The target is a diguanylate cyclase from Burkholderiales, possibly just one domain of it.

Target sequence: MRISLSRGLDSGPGELDVELFEYSLDWLLEAHRRYGEPVFSLICLRLSNMPQVAAALGEAQGQALVDSLLVRFVDSVRAADRCTQTGDDTLWLLLPYTDGEARMKVEQRLRRLSDLFEDQSPAIGLQVGGVTAPMDLRMHEDAGILMERVASRLS

Starting binder sequence: MSEAELALRAFKALNKLFIELRDWFVRRMKEKGVPKENEDELYDEFLEIYDEFIEEYGLNGFNFEDFDEDGMDEIKRRFEEVLDKVAQ

Folding the sequences together gives this model.
Amino acid sequence: MRISLSRGLDSGPGELDVELFEYSLDWLLEAHRRYGEPVFSLICLRLSNMPQVAAALGEAQGQALVDSLLVRFVDSVRAADRCTQTGDDTLWLLLPYTDGEARMKVEQRLRRLSDLFEDQSPAIGLQVGGVTAPMDLRMHEDAGILMERVASRLS
Amino acid sequence: MSEAELALRAFKALNKLFIELRDWFVRRMKEKGVPKENEDELYDEFLEIYDEFIEEYGLNGFNFEDFDEDGMDEIKRRFEEVLDKVAQ
Repeated sequence: MRISLSRGLDSGPGELDVELFEYSLDWLLEAHRRYGEPVFSLICLRLSNMPQVAAALGEAQGQALVDSLLVRFVDSVRAADRCTQTGDDTLWLLLPYTDGEARMKVEQRLRRLSDLFEDQSPAIGLQVGGVTAPMDLRMHEDAGILMERVASRLS
Repeated sequence: MSEAELALRAFKALNKLFIELRDWFVRRMKEKGVPKENEDELYDEFLEIYDEFIEEYGLNGFNFEDFDEDGMDEIKRRFEEVLDKVAQ
């Protein structure tokens, strides 16, 4: 299920199809490799234990909660940022002109949102991970390879 | 009511507060004629001030039902200070 952008925000980030998101990321990767700029960050958020949430709330309410959380995560970044959703449970954020310190602040903000549910039964599991150019880049990674690496290292 | 349903109600109420404050802040940015190039930085400051305020008032759990007009006035005062620095 895709996130609806009809949340009424004027300054929220633009949601892209996954293909357009990957194209944008490839463009930033190539620009950074070739010219040393811009600095940018990539964040992945994944909600785990969605089946347990659905069992506790019922399918409709469980999905509504997940969708609302994803929208709230998108509301926690700037209009200039870009986002995409992969599957029902995973949100990607592309943050131009965002260094590692700024990325960590964004990650901390997103984690604080999940802390609202830390002691609930069932607890919503939020996994977050990210990288920042140039510090975390490896040679010869395209967008797909980089996204796979980030998704494999969520915590 | 289950713990999950109570958590959902708490999240909805806290999210409603966030939306109201965000809409107010964005409207005030436009009213003050904030330059477009400064909007993203100001939105980041809004998010940080909101998070600090929620933590200060103990609202980051589920204890938000007694948030009152004095608290609302105080957070809006903090937002106005940020906007006034840029809108000069």

All structures and binding outcomes here are computed predictions, not measurements.

In which direction does changing the binder's phenylalanine 11 to tyrosine push predicted binding? Sharply downward, with no reliable pose. In the starting design, which remains the baseline, this first-helix ring rests against the target's Leu65, Ser68, Leu69, Leu116 and Phe117. That mostly greasy patch probably has little room for an added hydroxyl.

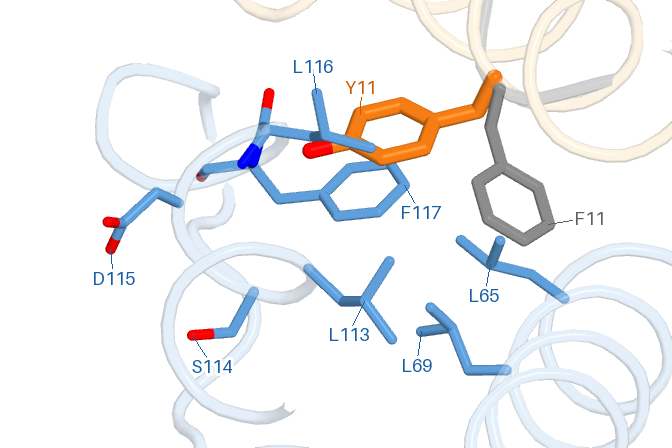
Phenylalanine 11 to tyrosine, overlaid on the baseline pose near target Leu65, Leu69 and Phe117, with the old side chain gray, the new orange and the target blue. Dashes in these pictures mark polar contacts in a single prediction; the text follows the consensus of the predictions, so the two can differ.

Quick check on glutamate 5 to leucine: predicted gain, loss, or wash? Loss, and the binder's placement becomes uncertain. Glu5, in the first helix, only grazes the target's Leu57. Leucine might seem a natural partner there, and the contacts do not explain the decline.

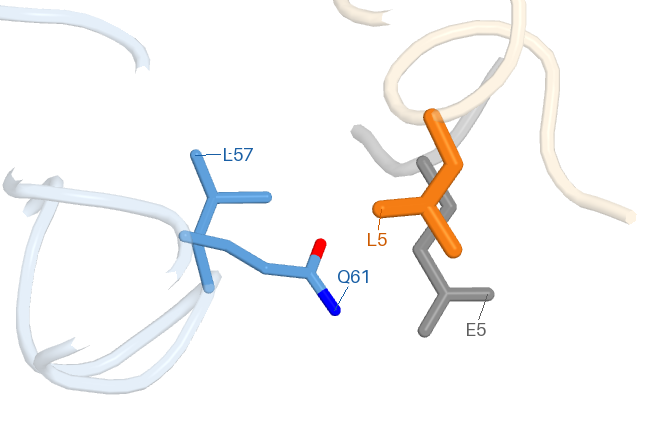
Glutamate 5 to leucine, near target Leu57 and Gln61.

Is the variant with alanine 7 to leucine, phenylalanine 11 to isoleucine and aspartate 51 to leucine predicted to bind more strongly? Yes, it appears to, and it becomes the baseline. The pose shifts. Leu7 reaches the target's Leu65 and keeps Gln120, while the smaller Ile11 retains Ser68, Leu69 and Phe117. In the second helix, Leu51 gives up salt bridges to the target's Arg109 and Arg112 but still lies against both and adds Leu113. Better nonpolar packing may outweigh the lost charge pairs, though no single change can take the credit.

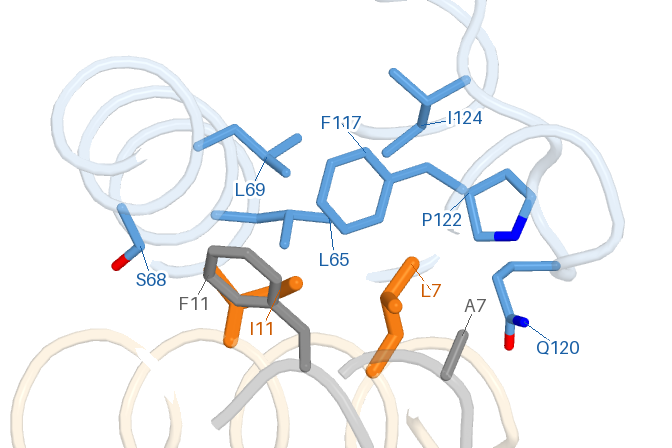
Phenylalanine 11 to isoleucine and alanine 7 to leucine, near target Leu65, Leu69, Phe117 and Gln120.

Which way do alanine 4 to leucine and tyrosine 50 to phenylalanine push predicted binding? Upward, and both carry forward into the baseline. Near the start of the first helix, Leu4 keeps the target's Leu57 and adds Ile124, while a backbone hydrogen bond to Ser121 disappears. Binder position 50 only brushes the target's Arg72 with either ring. The contacts suggest Leu4 as the contributor, but neither change is tested alone.

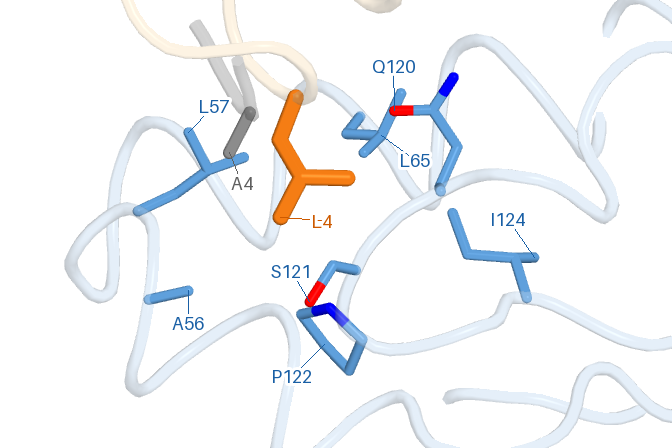
Alanine 4 to leucine, near target Leu57, Ser121 and Ile124.

Isoleucine 11 to valine, aspartate 44 to asparagine and leucine 51 to valine: predicted gain, loss, or wash? Wash, so the baseline stands. Val11 still meets the target's Ser68 and Leu69, but Val51 falls short of Leu113, and Asn44 loses the salt bridge to Arg109. New contacts from the binder's Asn15 and Glu48, to the target's Arg72 and Arg109 respectively, may compensate.

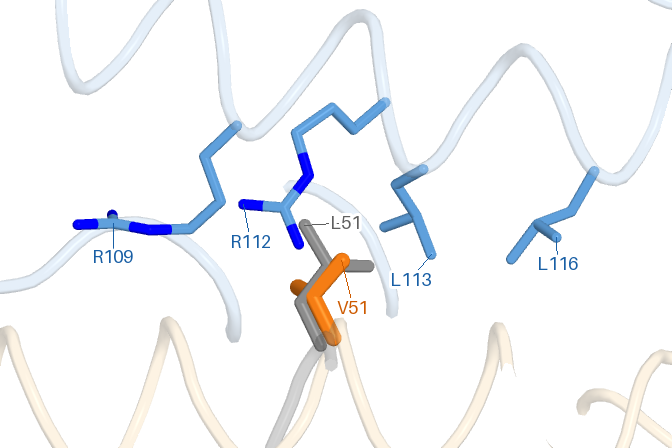
Leucine 51 to valine, near target Arg109, Arg112 and Leu113.

Is the variant with glutamate 5 to histidine and leucine 8 to tyrosine predicted to bind more strongly? No, it appears comparable and is set aside. His5 stays against the target's Leu57 and adds a hydrogen bond to Gln61. Tyr8 covers the same target residues as leucine, Ala64 and Leu65, so the ring seems to fit without finding new partners.

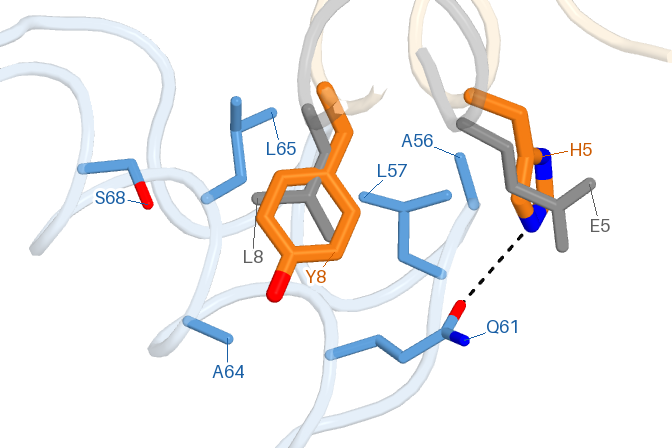
Leucine 8 to tyrosine and glutamate 5 to histidine, near target Leu57, Gln61, Ala64 and Leu65.

In which direction does glutamate 55 to lysine push predicted binding? Steeply downward, leaving no dependable pose. Glu55, in the second helix, forms a salt bridge with the target's Arg112 and leans on Leu116. Reversing its charge probably turns that attraction into repulsion.

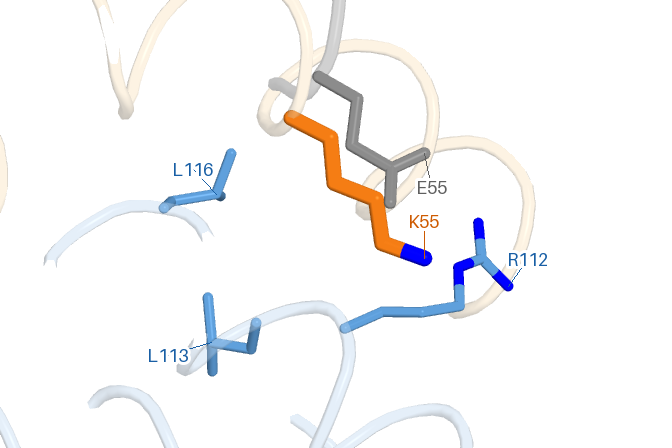
Glutamate 55 to lysine, overlaid on the baseline pose near target Arg112 and Leu116.

Quick check on arginine 22 to tyrosine with glutamate 55 to aspartate: predicted gain, loss, or wash? A large loss, with no trustworthy placement. The baseline's Arg22 donates a hydrogen bond to the backbone of Gly8 in a target loop, which a stiff ring may not reproduce. Asp55 keeps its charge but may be too short to reach the target's Arg112. Either change, or both, could be responsible.

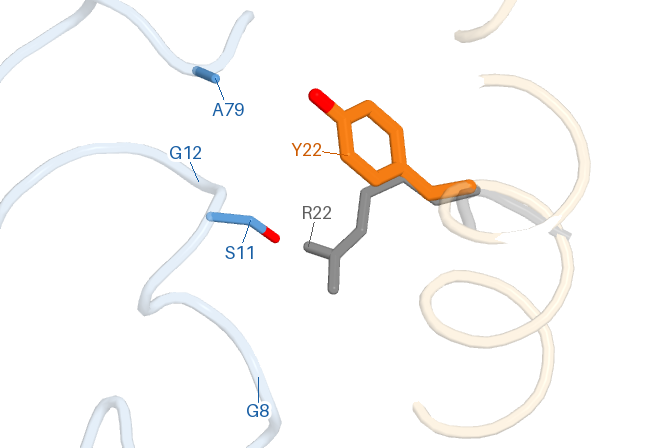
Arginine 22 to tyrosine, overlaid on the baseline pose near target Gly8, Ser11 and Gly12.

Is the aspartate 44 to glycine variant predicted to bind more strongly? No, it appears to bind far more weakly. The salt bridge to the target's Arg109 vanishes, the pose shifts, and the binder's Leu47 and Asn15 lose the target's Val77 and Val71 respectively. Since the Asn44 variant gives up that bridge at no net cost, charge is unlikely to be the whole explanation. Glycine may also loosen the second helix.

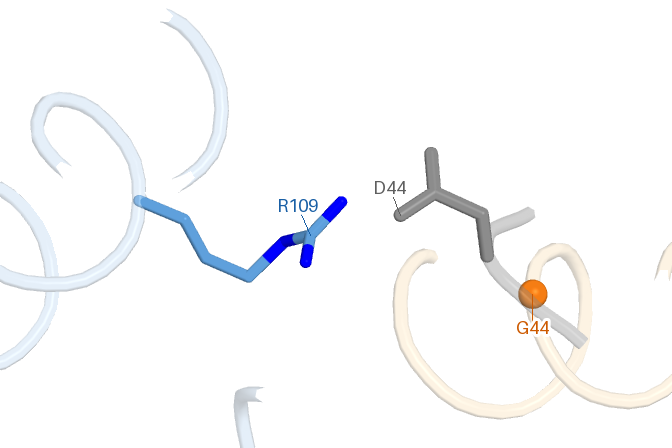
Aspartate 44 to glycine, near target Arg109.

Where do glutamate 3 to serine and glutamate 48 to aspartate push predicted binding? Nowhere; it stays put, as does the baseline. Ser3 hydrogen-bonds to the target's Gln120 and Ser121, loop residues that glutamate only skims. The shorter Asp48 keeps a salt bridge to the target's Arg109 but loses the one to Arg112. The two effects may cancel.

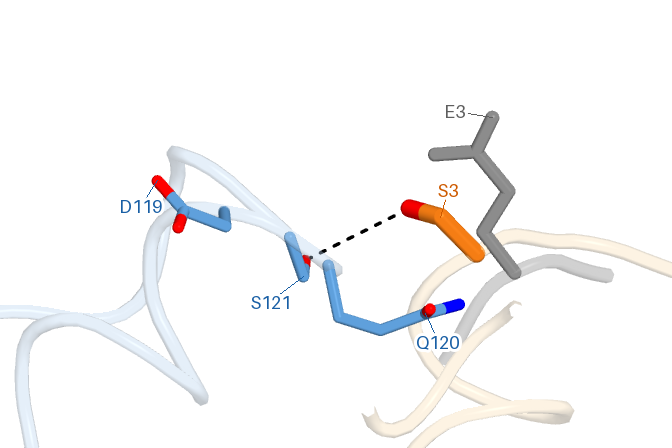
Glutamate 3 to serine, near target Asp119, Gln120 and Ser121.

Isoleucine 19 to phenylalanine with glutamate 52 to proline: predicted gain, loss, or wash? A heavy loss, and no convincing pose emerges. Ile19 lies against the target's Arg7, where a ring could be too bulky. Glu52 hardly meets the target's Arg112, but it sits within the second helix, whose backbone hydrogen bonding proline would interrupt. Proline is a likely suspect, though its effect is not isolated.

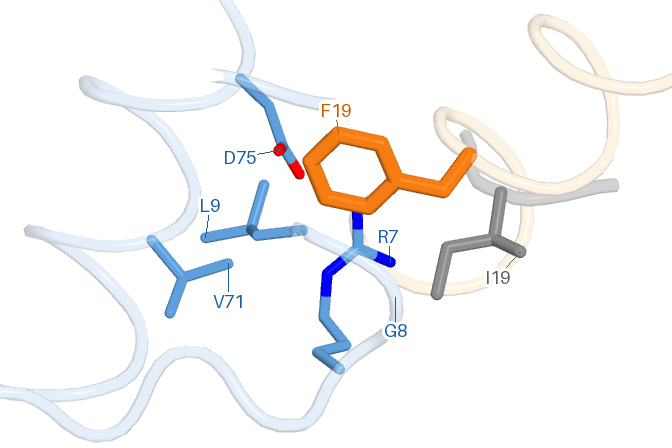
Isoleucine 19 to phenylalanine, overlaid on the baseline pose near target Arg7, Val71 and Asp75.

Is the phenylalanine 18 to histidine variant predicted to bind more strongly? No, it appears comparable, and the baseline keeps Phe18. Both rings lie against the target's Arg72 and Asp75, and histidine adds a hydrogen bond to Arg72. This charged surface seems to accept either ring, perhaps because the new bond merely replaces one to water.

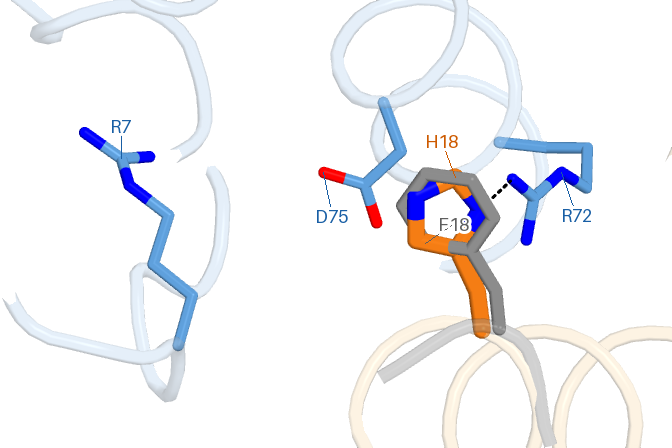
Phenylalanine 18 to histidine, near target Arg72 and Asp75.

In which direction do phenylalanine 18 to tyrosine and aspartate 44 to tryptophan push predicted binding? Downward. Tyr18 keeps the target's Arg72 and Asp75 and adds a hydrogen bond to the Asp75 backbone. Trp44 trades the salt bridge for packing against the target's Val106 and Arg109, plus a hydrogen bond from its backbone to Arg109. These contacts do not explain the drop, though a bulky ring may suit that charged surface poorly.

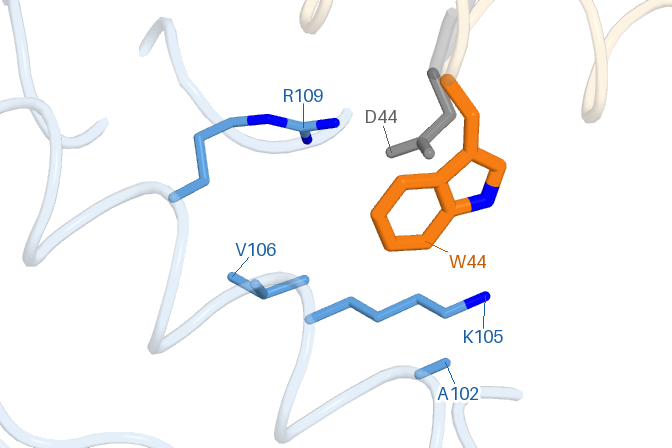
Aspartate 44 to tryptophan, near target Lys105, Val106 and Arg109.

Quick check on leucine 7 to alanine, lysine 12 to isoleucine and phenylalanine 50 to glutamate: predicted gain, loss, or wash? Loss. Leu7 nestles among the target's Leu65, Phe117, Gln120 and Ile124, whereas alanine just brushes Gln120. Binder positions 12 and 50 remain peripheral, although Glu50 brings a negative charge near the target's Asp75. The vacated nonpolar space is a plausible cause, but the changes cannot be separated.

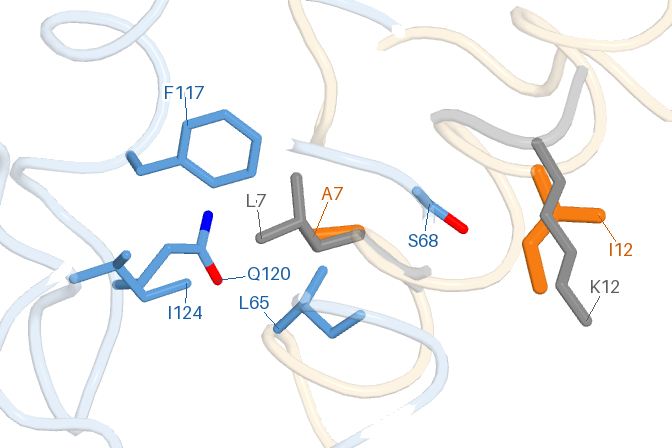
Leucine 7 to alanine and lysine 12 to isoleucine, near target Leu65, Ser68, Phe117 and Ile124.

Is the leucine 14 to isoleucine variant predicted to bind more strongly? Yes, it appears to, and it becomes the baseline. Leu14, in the first helix, rests on the target's Arg72, which Ile14 scarcely reaches, and the binder's Leu59 also loses the target's Phe117. The contacts do not account for the gain; the different branching may subtly reseat the helix.

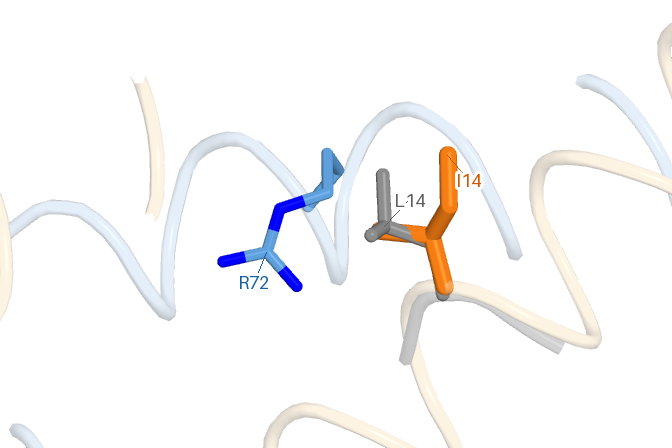
Leucine 14 to isoleucine, near target Arg72.

Which way do glutamate 3 to serine, leucine 4 to phenylalanine and leucine 8 to isoleucine push predicted binding? Downward. Phe4 keeps the target's Val53, Leu57, Gln120 and Pro122 and adds Leu65, Ser121 and Ile124. However, Ile8 holds only the target's Leu65, losing Ala64, and Ser3 makes no hydrogen bonds this time. Crowding by the ring or poorer packing at binder position 8 could be responsible.

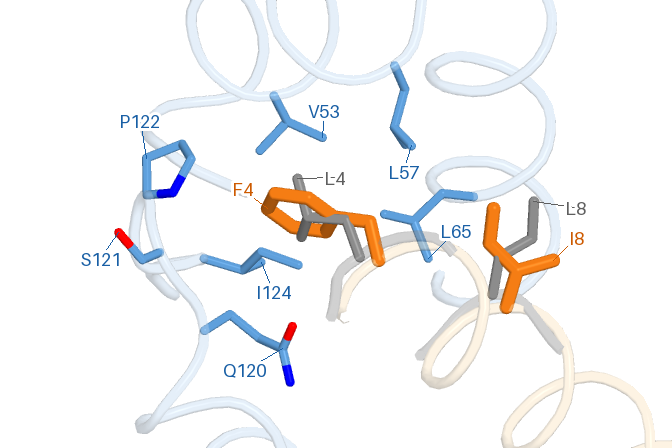
Leucine 4 to phenylalanine and leucine 8 to isoleucine, near target Val53, Leu57, Leu65 and Ile124.

Isoleucine 54 to valine: predicted gain, loss, or wash? Wash, and the baseline is unchanged. In the second helix, Val54 settles against the target's Leu116, which isoleucine only grazes. Either branched side chain seems adequate here.

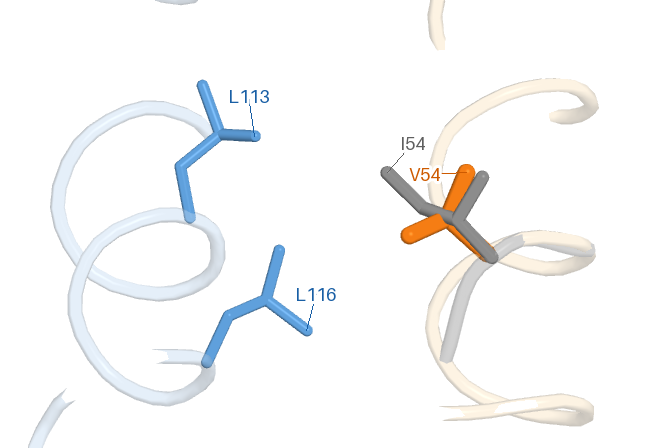
Isoleucine 54 to valine, near target Leu113 and Leu116.

Which design comes out best overall? The one carrying Leu4, Leu7, Ile11, Ile14, Phe50 and Leu51. It has a confidently modelled interface and is predicted to bind far better than the starting design.

Final binder sequence: MSELELLLRAIKAINKLFIELRDWFVRRMKEKGVPKENEDELYDEFLEIFLEFIEEYGLNGFNFEDFDEDGMDEIKRRFEEVLDKVAQ

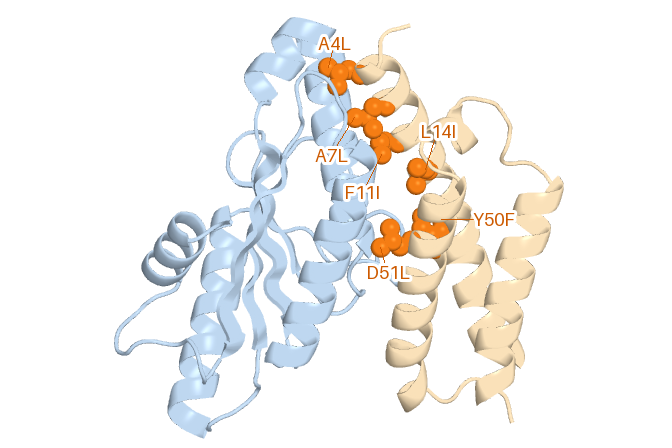
The final complex, with the target pale blue, the binder pale orange and side chains that differ from the start as orange spheres.

What does this target want from a binder? Along the first helix, the predictions favor aliphatic side chains: leucines at 4, 7 and 8 and isoleucine at 11, covering the target's Val53, Leu57, Ala64, Leu65, Leu69 and Phe117. They also favor isoleucine at 14. Further along, the binder's Asn15 hydrogen-bonds to the target's Ser68 and Arg72, and either phenylalanine or histidine at 18 suits Arg72 and Asp75.

Along the second helix, the predictions favor nonpolar packing flanked by negative charge. The binder's Leu47 and Leu51 lie against the target's Ser76, Val77, Arg109, Arg112 and Leu113, while acidic residues at 44, 48 and 55 pair with the target's Lys105, Arg109 and Arg112.

The predictions argue against tyrosine at binder position 11, leucine at 5, glycine at 44 and lysine at 55. Less certainly, since these changes come in combinations, they disfavor proline at 52, alanine at 7, aspartate at 55 and large rings at 4, 19, 22 and 44. Extra contacts or hydrogen bonds alone do not reliably improve predicted binding.